Target, a YbjN domain-containing protein from Erythrobacteraceae: MFKAIASLTAITLFAAPTLSQENGLMISAADPQGIVSVMEMAGYEAELDQDGSDDPMIITELNGWQARVLFYGCDAESHDGCGSLQLLGGFDRAKPWTAEEAIQISAQYRYSSVWLDEEGDPFIQWDIVTGDGIPAKVYLRSLREFAQALSNAAAMVFEEENSEEGE

Starting binder: SEELIEEAKELLKLMKEARKEHKEELEELEEDGDADEDDLEEVKQSLRVLDMTIKMADEVLKDDDATDEEMEEVIARMYFFFLVMN

Predicted structure:
Amino acid sequence: MFKAIASLTAITLFAAPTLSQENGLMISAADPQGIVSVMEMAGYEAELDQDGSDDPMIITELNGWQARVLFYGCDAESHDGCGSLQLLGGFDRAKPWTAEEAIQISAQYRYSSVWLDEEGDPFIQWDIVTGDGIPAKVYLRSLREFAQALSNAAAMVFEEENSEEGE
Amino acid sequence: SEELIEEAKELLKLMKEARKEHKEELEELEEDGDADEDDLEEVKQSLRVLDMTIKMADEVLKDDDATDEEMEEVIARMYFFFLVMN
């Protein structure tokens, strides 16, 4: 239907503007492959996998840093029908972060919640509720903001390491 | 098919026009010292997708052995740009 409308009469006149409806493409945690497709078409790497609980998971890279899209609210037996996502990124570093450093990132930048593992390595996360679906452009906005939060956190890690090496 | 090829060529022309417009928008945002960071990153992302998709479409259109499925994929990516990112 989509192509038939464009191919007969509208190719030369109006196809692109008519098809730019804001709510025409949706994503949902209930459709992981649809999220992979949107991410790939927007220029992200996206590989669909499963986590340790057999729930869906997407492996990606944001601004050069490894990241994951975790799925929550899934049916416990089928692992389908998930209701929300969590964007997750983390860093290994030679020097652990302090709780103060983690709080500074969380307080200064939106789309970031920072926690530290037992070794002091920072992890940044952000939850997205999709319910019955949200527009793909809304998801992509959240993804860009989270990717920027990763870059900001990485810059802090890199600046500290440079200072320790004596610049 | 011939119909898919003509549709792809028309969409590609619109993509190249959009790339020019987005390059101009990027220049304006970069000259504005107070531009919103997300507006800047959104335009940069759009330009990366435009460059990637234009390259993909050029390659498929130049390939005499391109299948209808390959042509439909590049057409869908061009529509994705206009529907979601433009």

All structures and binding outcomes here are computed predictions, and none comes from an assay.

## Trial 1

Problem: How do the binder edits D38S (helix 2) and F80I (helix 3) fare?

Solution: Computed binding goes down sharply, and no reliable pose emerges. D38 had salt bridges to target R141 and R144, while F80 lay against target L25, V38, M41 and A42. Serine lacks the charge and isoleucine the broad ring, so either loss could matter.

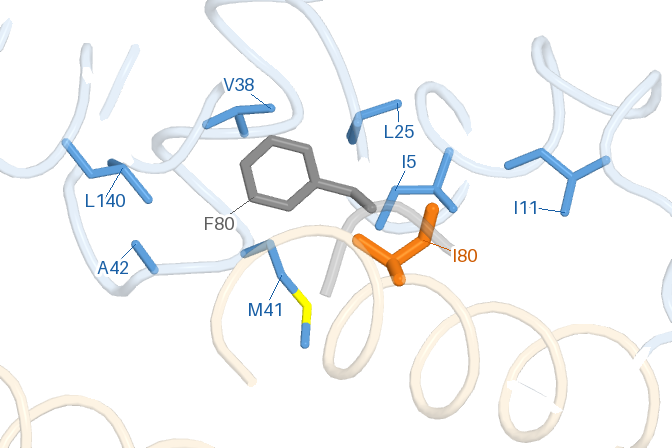
F80I near target L25, V38, M41 and A42, with the old side chain gray, the new one orange and target residues blue. Only one of the repeated predictions is pictured each time, with dashes for its possible hydrogen bonds; a bond that most other predictions lack is treated as absent in the text.

## Trial 2

Problem: What follows from V49R in helix 2 and E72D in helix 3?

Solution: The pair is predicted to diminish binding greatly, leaving the pose uncertain. V49 rested on target A42, a small nonpolar contact that may not accommodate a long, charged arginine. E72 had no lasting target contact.

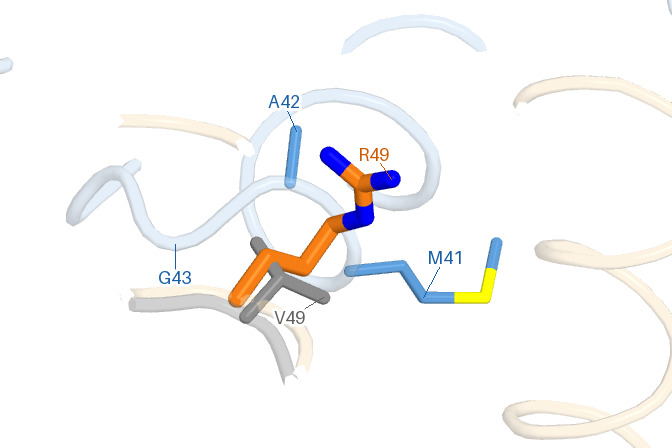
V49R, overlaid on the earlier pose, beside target M41, A42 and G43.

## Trial 3

Problem: Do E7N in helix 1 and E42D in helix 2 help?

Solution: The variant is far inferior by the score. E42 both paired with and packed against target R144. The shorter D42 forms salt bridges to target R141 and R144 but loses the packing. As the pose moves, binder D38 loses contacts with target R144 and E145. Position 7 stays off the interface. Keeping the charge may not make up for lost reach.

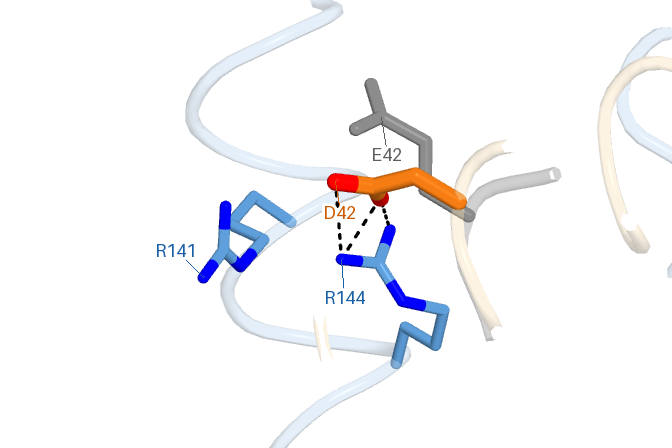
E42D with target R141 and R144.

## Trial 4

Problem: What do E41K in helix 2 and E72M in helix 3 do?

Solution: Computed binding goes down steeply. E41 only grazed target R144 and Q148, whereas K41 hydrogen-bonds to and lies against Q148 in a shifted pose. Neither residue at binder position 72 makes steady contact. The gained contacts do not explain the drop, though a positive charge near the target's arginines may be unfavorable.

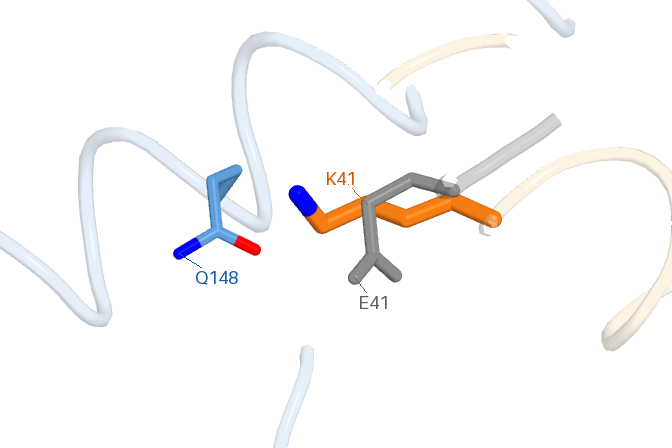
E41K beside target Q148.

## Trial 5

Problem: How does helix 3 respond to R77I and Y79W?

Solution: These edits are predicted to diminish binding severely, with no dependable pose. R77 lay against target M41, which a shorter, branched isoleucine may reach poorly. Y79 had no steady target contact, but tryptophan's bulk could also interfere.

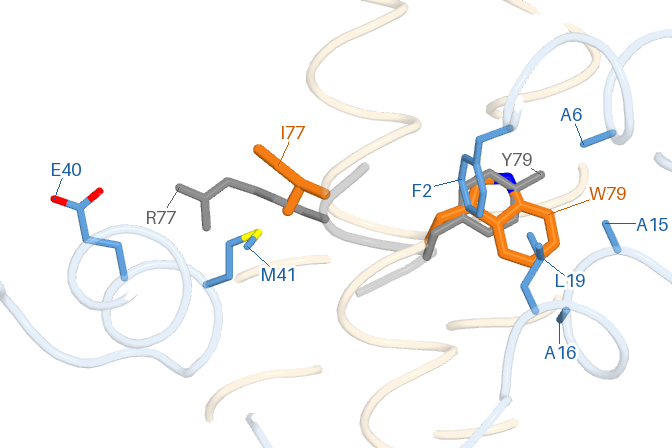
Y79W and R77I, overlaid on the earlier pose, with target residues including F2, L19, E40 and M41.

## Trial 6

Problem: What is the effect of E10W in helix 1 with Q45V in helix 2?

Solution: The result is much inferior by the score, and its pose is unresolved. Q45 hydrogen-bonded to target Y44, R144 and the backbone of A42. Valine's side chain cannot make these bonds, a plausible cause given that E10 lay off the interface.

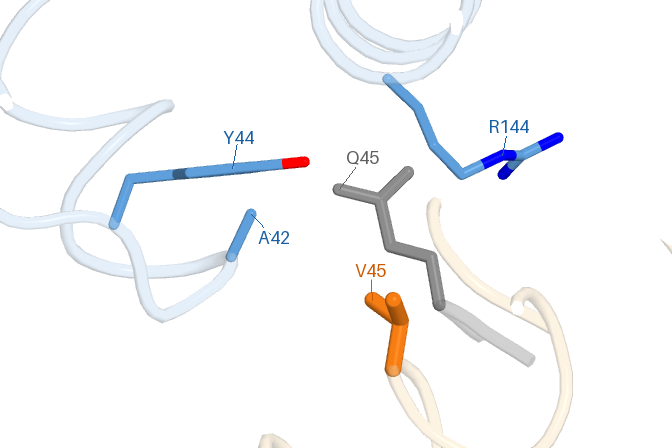
Q45V near target A42, Y44 and R144.

## Trial 7

Problem: How do D38I in helix 2 and A76T in helix 3 compare with the parent sequence?

Solution: Computed binding goes up, and both edits enter the parent sequence. D38 paired with target R141 and R144 but sat near the like charge of target E145. In an adjusted pose, I38 packs against target R141, E145 and Q148. Relief of repulsion and nonpolar contact with these long side chains may outweigh the lost salt bridges. T76 newly brushes target M41 and could also contribute.

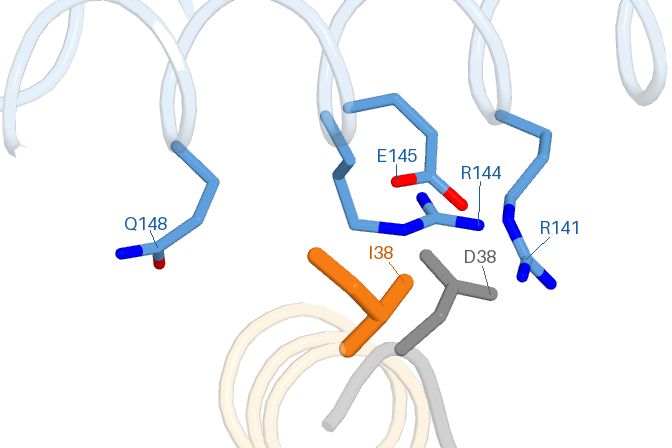
D38I among target R141, R144, E145 and Q148.

## Trial 8

Problem: What happens with L83A and M85F near the end of helix 3?

Solution: Together they are predicted to boost binding, and both join the parent sequence. L83 had no steady contact, while A83 skims target L25 and K137. M85 rested on target A42, while F85 lightly meets target R144. The binder resettles: I38 gains target R144, and V84 trades target L25 and A136 for L140. The benefit may come from this new seating, since the edited residues themselves make so little contact.

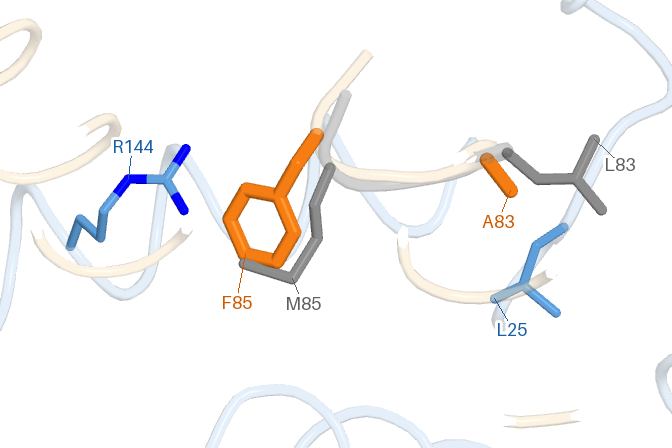
L83A and M85F with target L25 and R144, the old binder overlaid on the new pose.

## Trial 9

Problem: What comes of D39G in helix 2 and R77P in helix 3?

Solution: Computed binding goes down a long way. G39 gives up the salt bridge from D39 to target R141, and P77 only grazes target M41, where R77 packed. The pose moves, and binder I38 loses target R144. Glycine and proline also tend to destabilize helices, which may add to the cost.

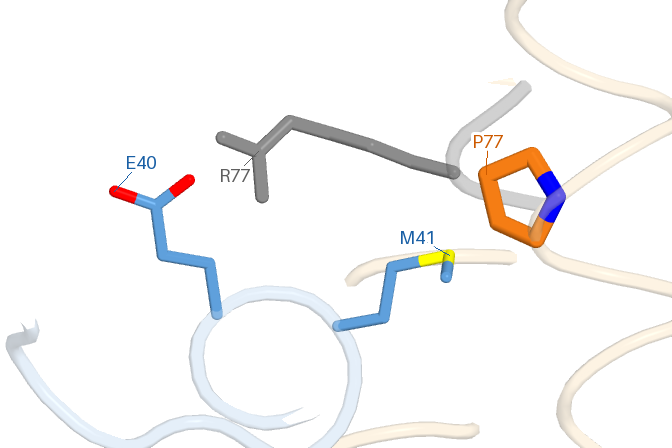
R77P near target E40 and M41.

## Trial 10

Problem: How do E73K and V84W, both in helix 3, perform?

Solution: They are far inferior by the score and yield no trustworthy pose. V84 sat against target L140, where tryptophan may be too large. E73 had no steady contact, though its charge reversal cannot be ruled out as a cause.

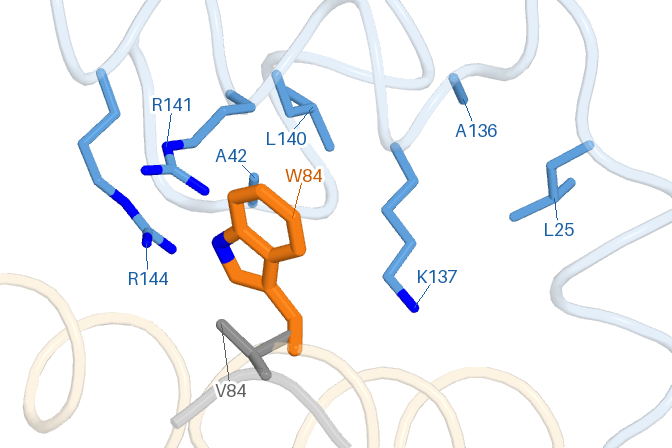
V84W amid target L25, A136, K137 and L140.

## Trial 11

Problem: What results from E42Q in helix 2 and F85E in helix 3?

Solution: The combination is predicted to diminish binding heavily, and the binder cannot be placed reliably. Glutamine keeps the length of E42 but lacks the charge for its salt bridge to target R144. F85E also replaces a ring that brushed R144 with an acid, so the causes cannot be separated.

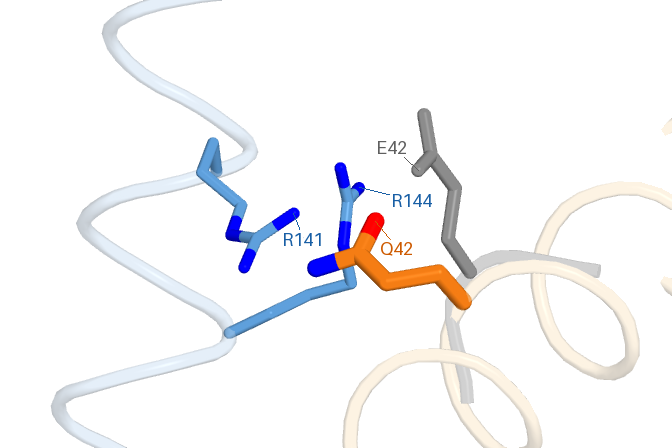
E42Q, overlaid on the earlier pose, with target R141 and R144.

## Trial 12

Problem: What do T76V and M78S do in helix 3?

Solution: Computed binding is about level, and the parent sequence stays. T76 grazed target M41, and the similarly sized V76 grazes target F14 and M41 in a shifted pose. Neither M78 nor S78 steadily meets the target. Such marginal contact may explain the tolerance.

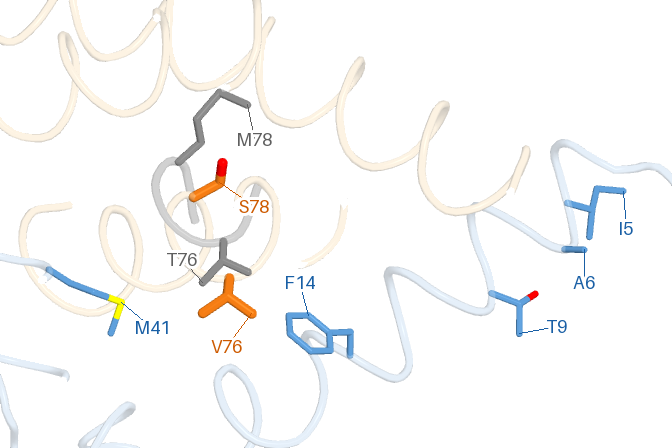
T76V and M78S with target residues including F14 and M41.

## Trial 13

Problem: How do R77L in helix 3 and N86P at the binder's tip fare?

Solution: The design is greatly inferior by the score. The pose moves, yet L77 packs against target M41 as R77 did, and position 86 makes no steady contact before or after. The contacts leave this loss unexplained.

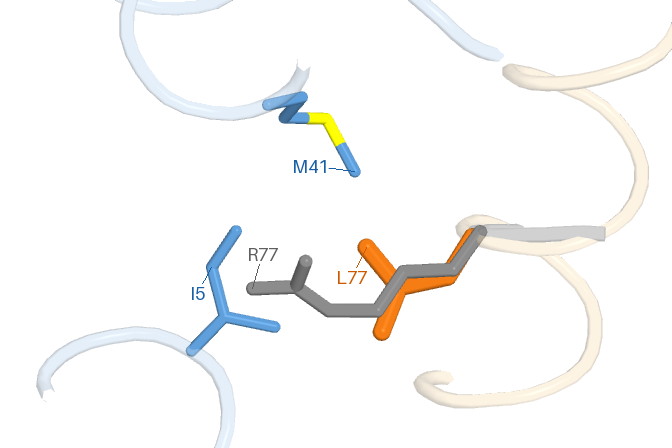
R77L near target I5 and M41, the old binder overlaid on the new pose.

## Trial 14

Problem: What follows from F80K and V84I in helix 3?

Solution: Computed binding goes down drastically. K80 keeps target M41 and hydrogen-bonds to target S37, but abandons the contacts F80 made with target L25, V38 and A42. As the binder shifts, position 84 moves from target L140 to L25 and M41, and binder R77 loses M41. One hydrogen bond probably cannot replace a ring covering a nonpolar patch.

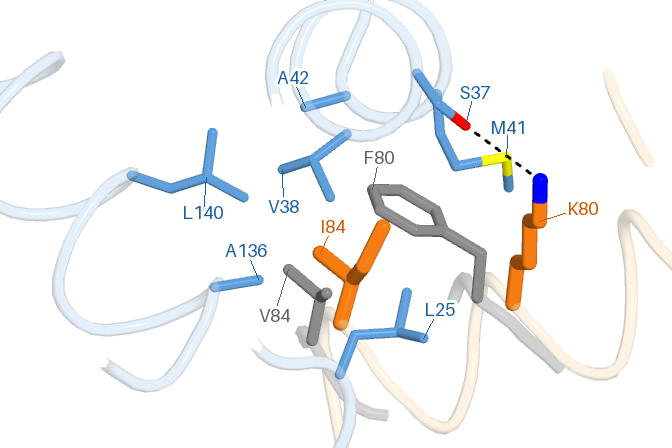
F80K and V84I with target L25, S37, V38, M41, A42 and L140.

## Trial 15

Problem: What is the effect of Q45L in helix 2 with E73W in helix 3?

Solution: They are predicted to diminish binding sharply, with no settled pose. E73 lay off the interface, but Q45 hydrogen-bonded to target A42, Y44 and R144. Leucine, like valine earlier, lacks the amide that this site appears to need.

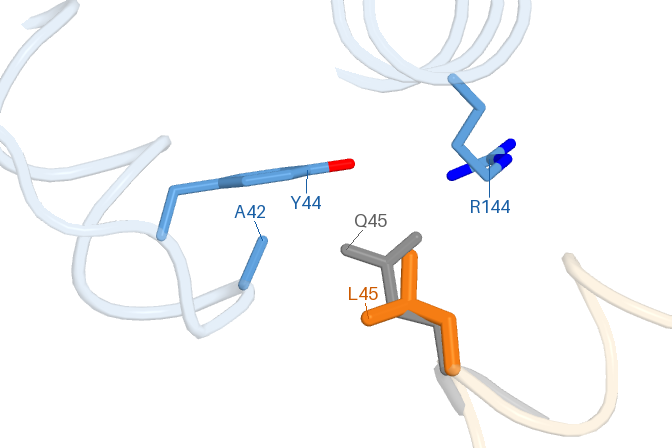
Q45L, overlaid on the earlier pose, near target A42, Y44 and R144.

## What the predictions favor

The best design, from trial 8, carries D38I, A76T, L83A and M85F. It is superior to the start by the score, and its interface is modelled with confidence.

Final binder: SEELIEEAKELLKLMKEARKEHKEELEELEEDGDADEIDLEEVKQSLRVLDMTIKMADEVLKDDDATDEEMEEVITRMYFFFAVFN

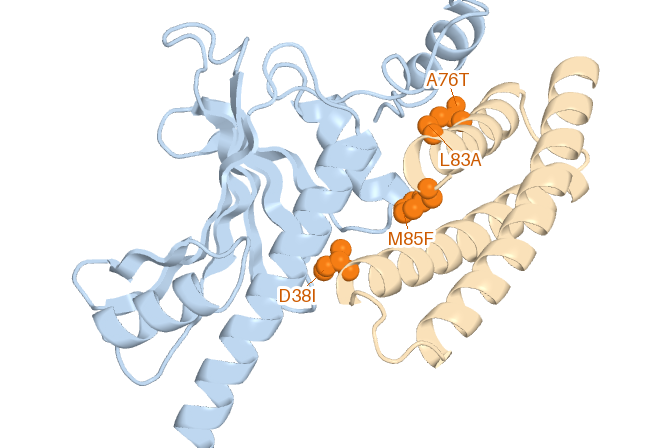
The final complex, with the target pale blue, the binder pale orange and side chains that differ from the start as orange spheres.

Edits came in pairs, so preferences at single positions are inferences. On the target's charged helix, the predictions favor acids at binder positions 36 and 39 for target R141 and a full-length glutamate at 42 for target R144. Binder position 38, beside target E145, seems to suit isoleucine, and 45 a glutamine that hydrogen-bonds to target A42, Y44 and R144.

On the nonpolar surface, they favor the binder's aromatic F80 over target L25, V38, M41 and A42, compact valines at 49 and 84 against target A42 and L140, and the long R77 along target M41. A83 with F85 appears to help seat the binder, while positions 76 and 78 allow some variation.

The predictions argue against positive charge at binder positions 41, 49 and 80, nonpolar replacements for Q45, shortening or neutralizing E42, great bulk at 84, and glycine or proline within the contacting helices.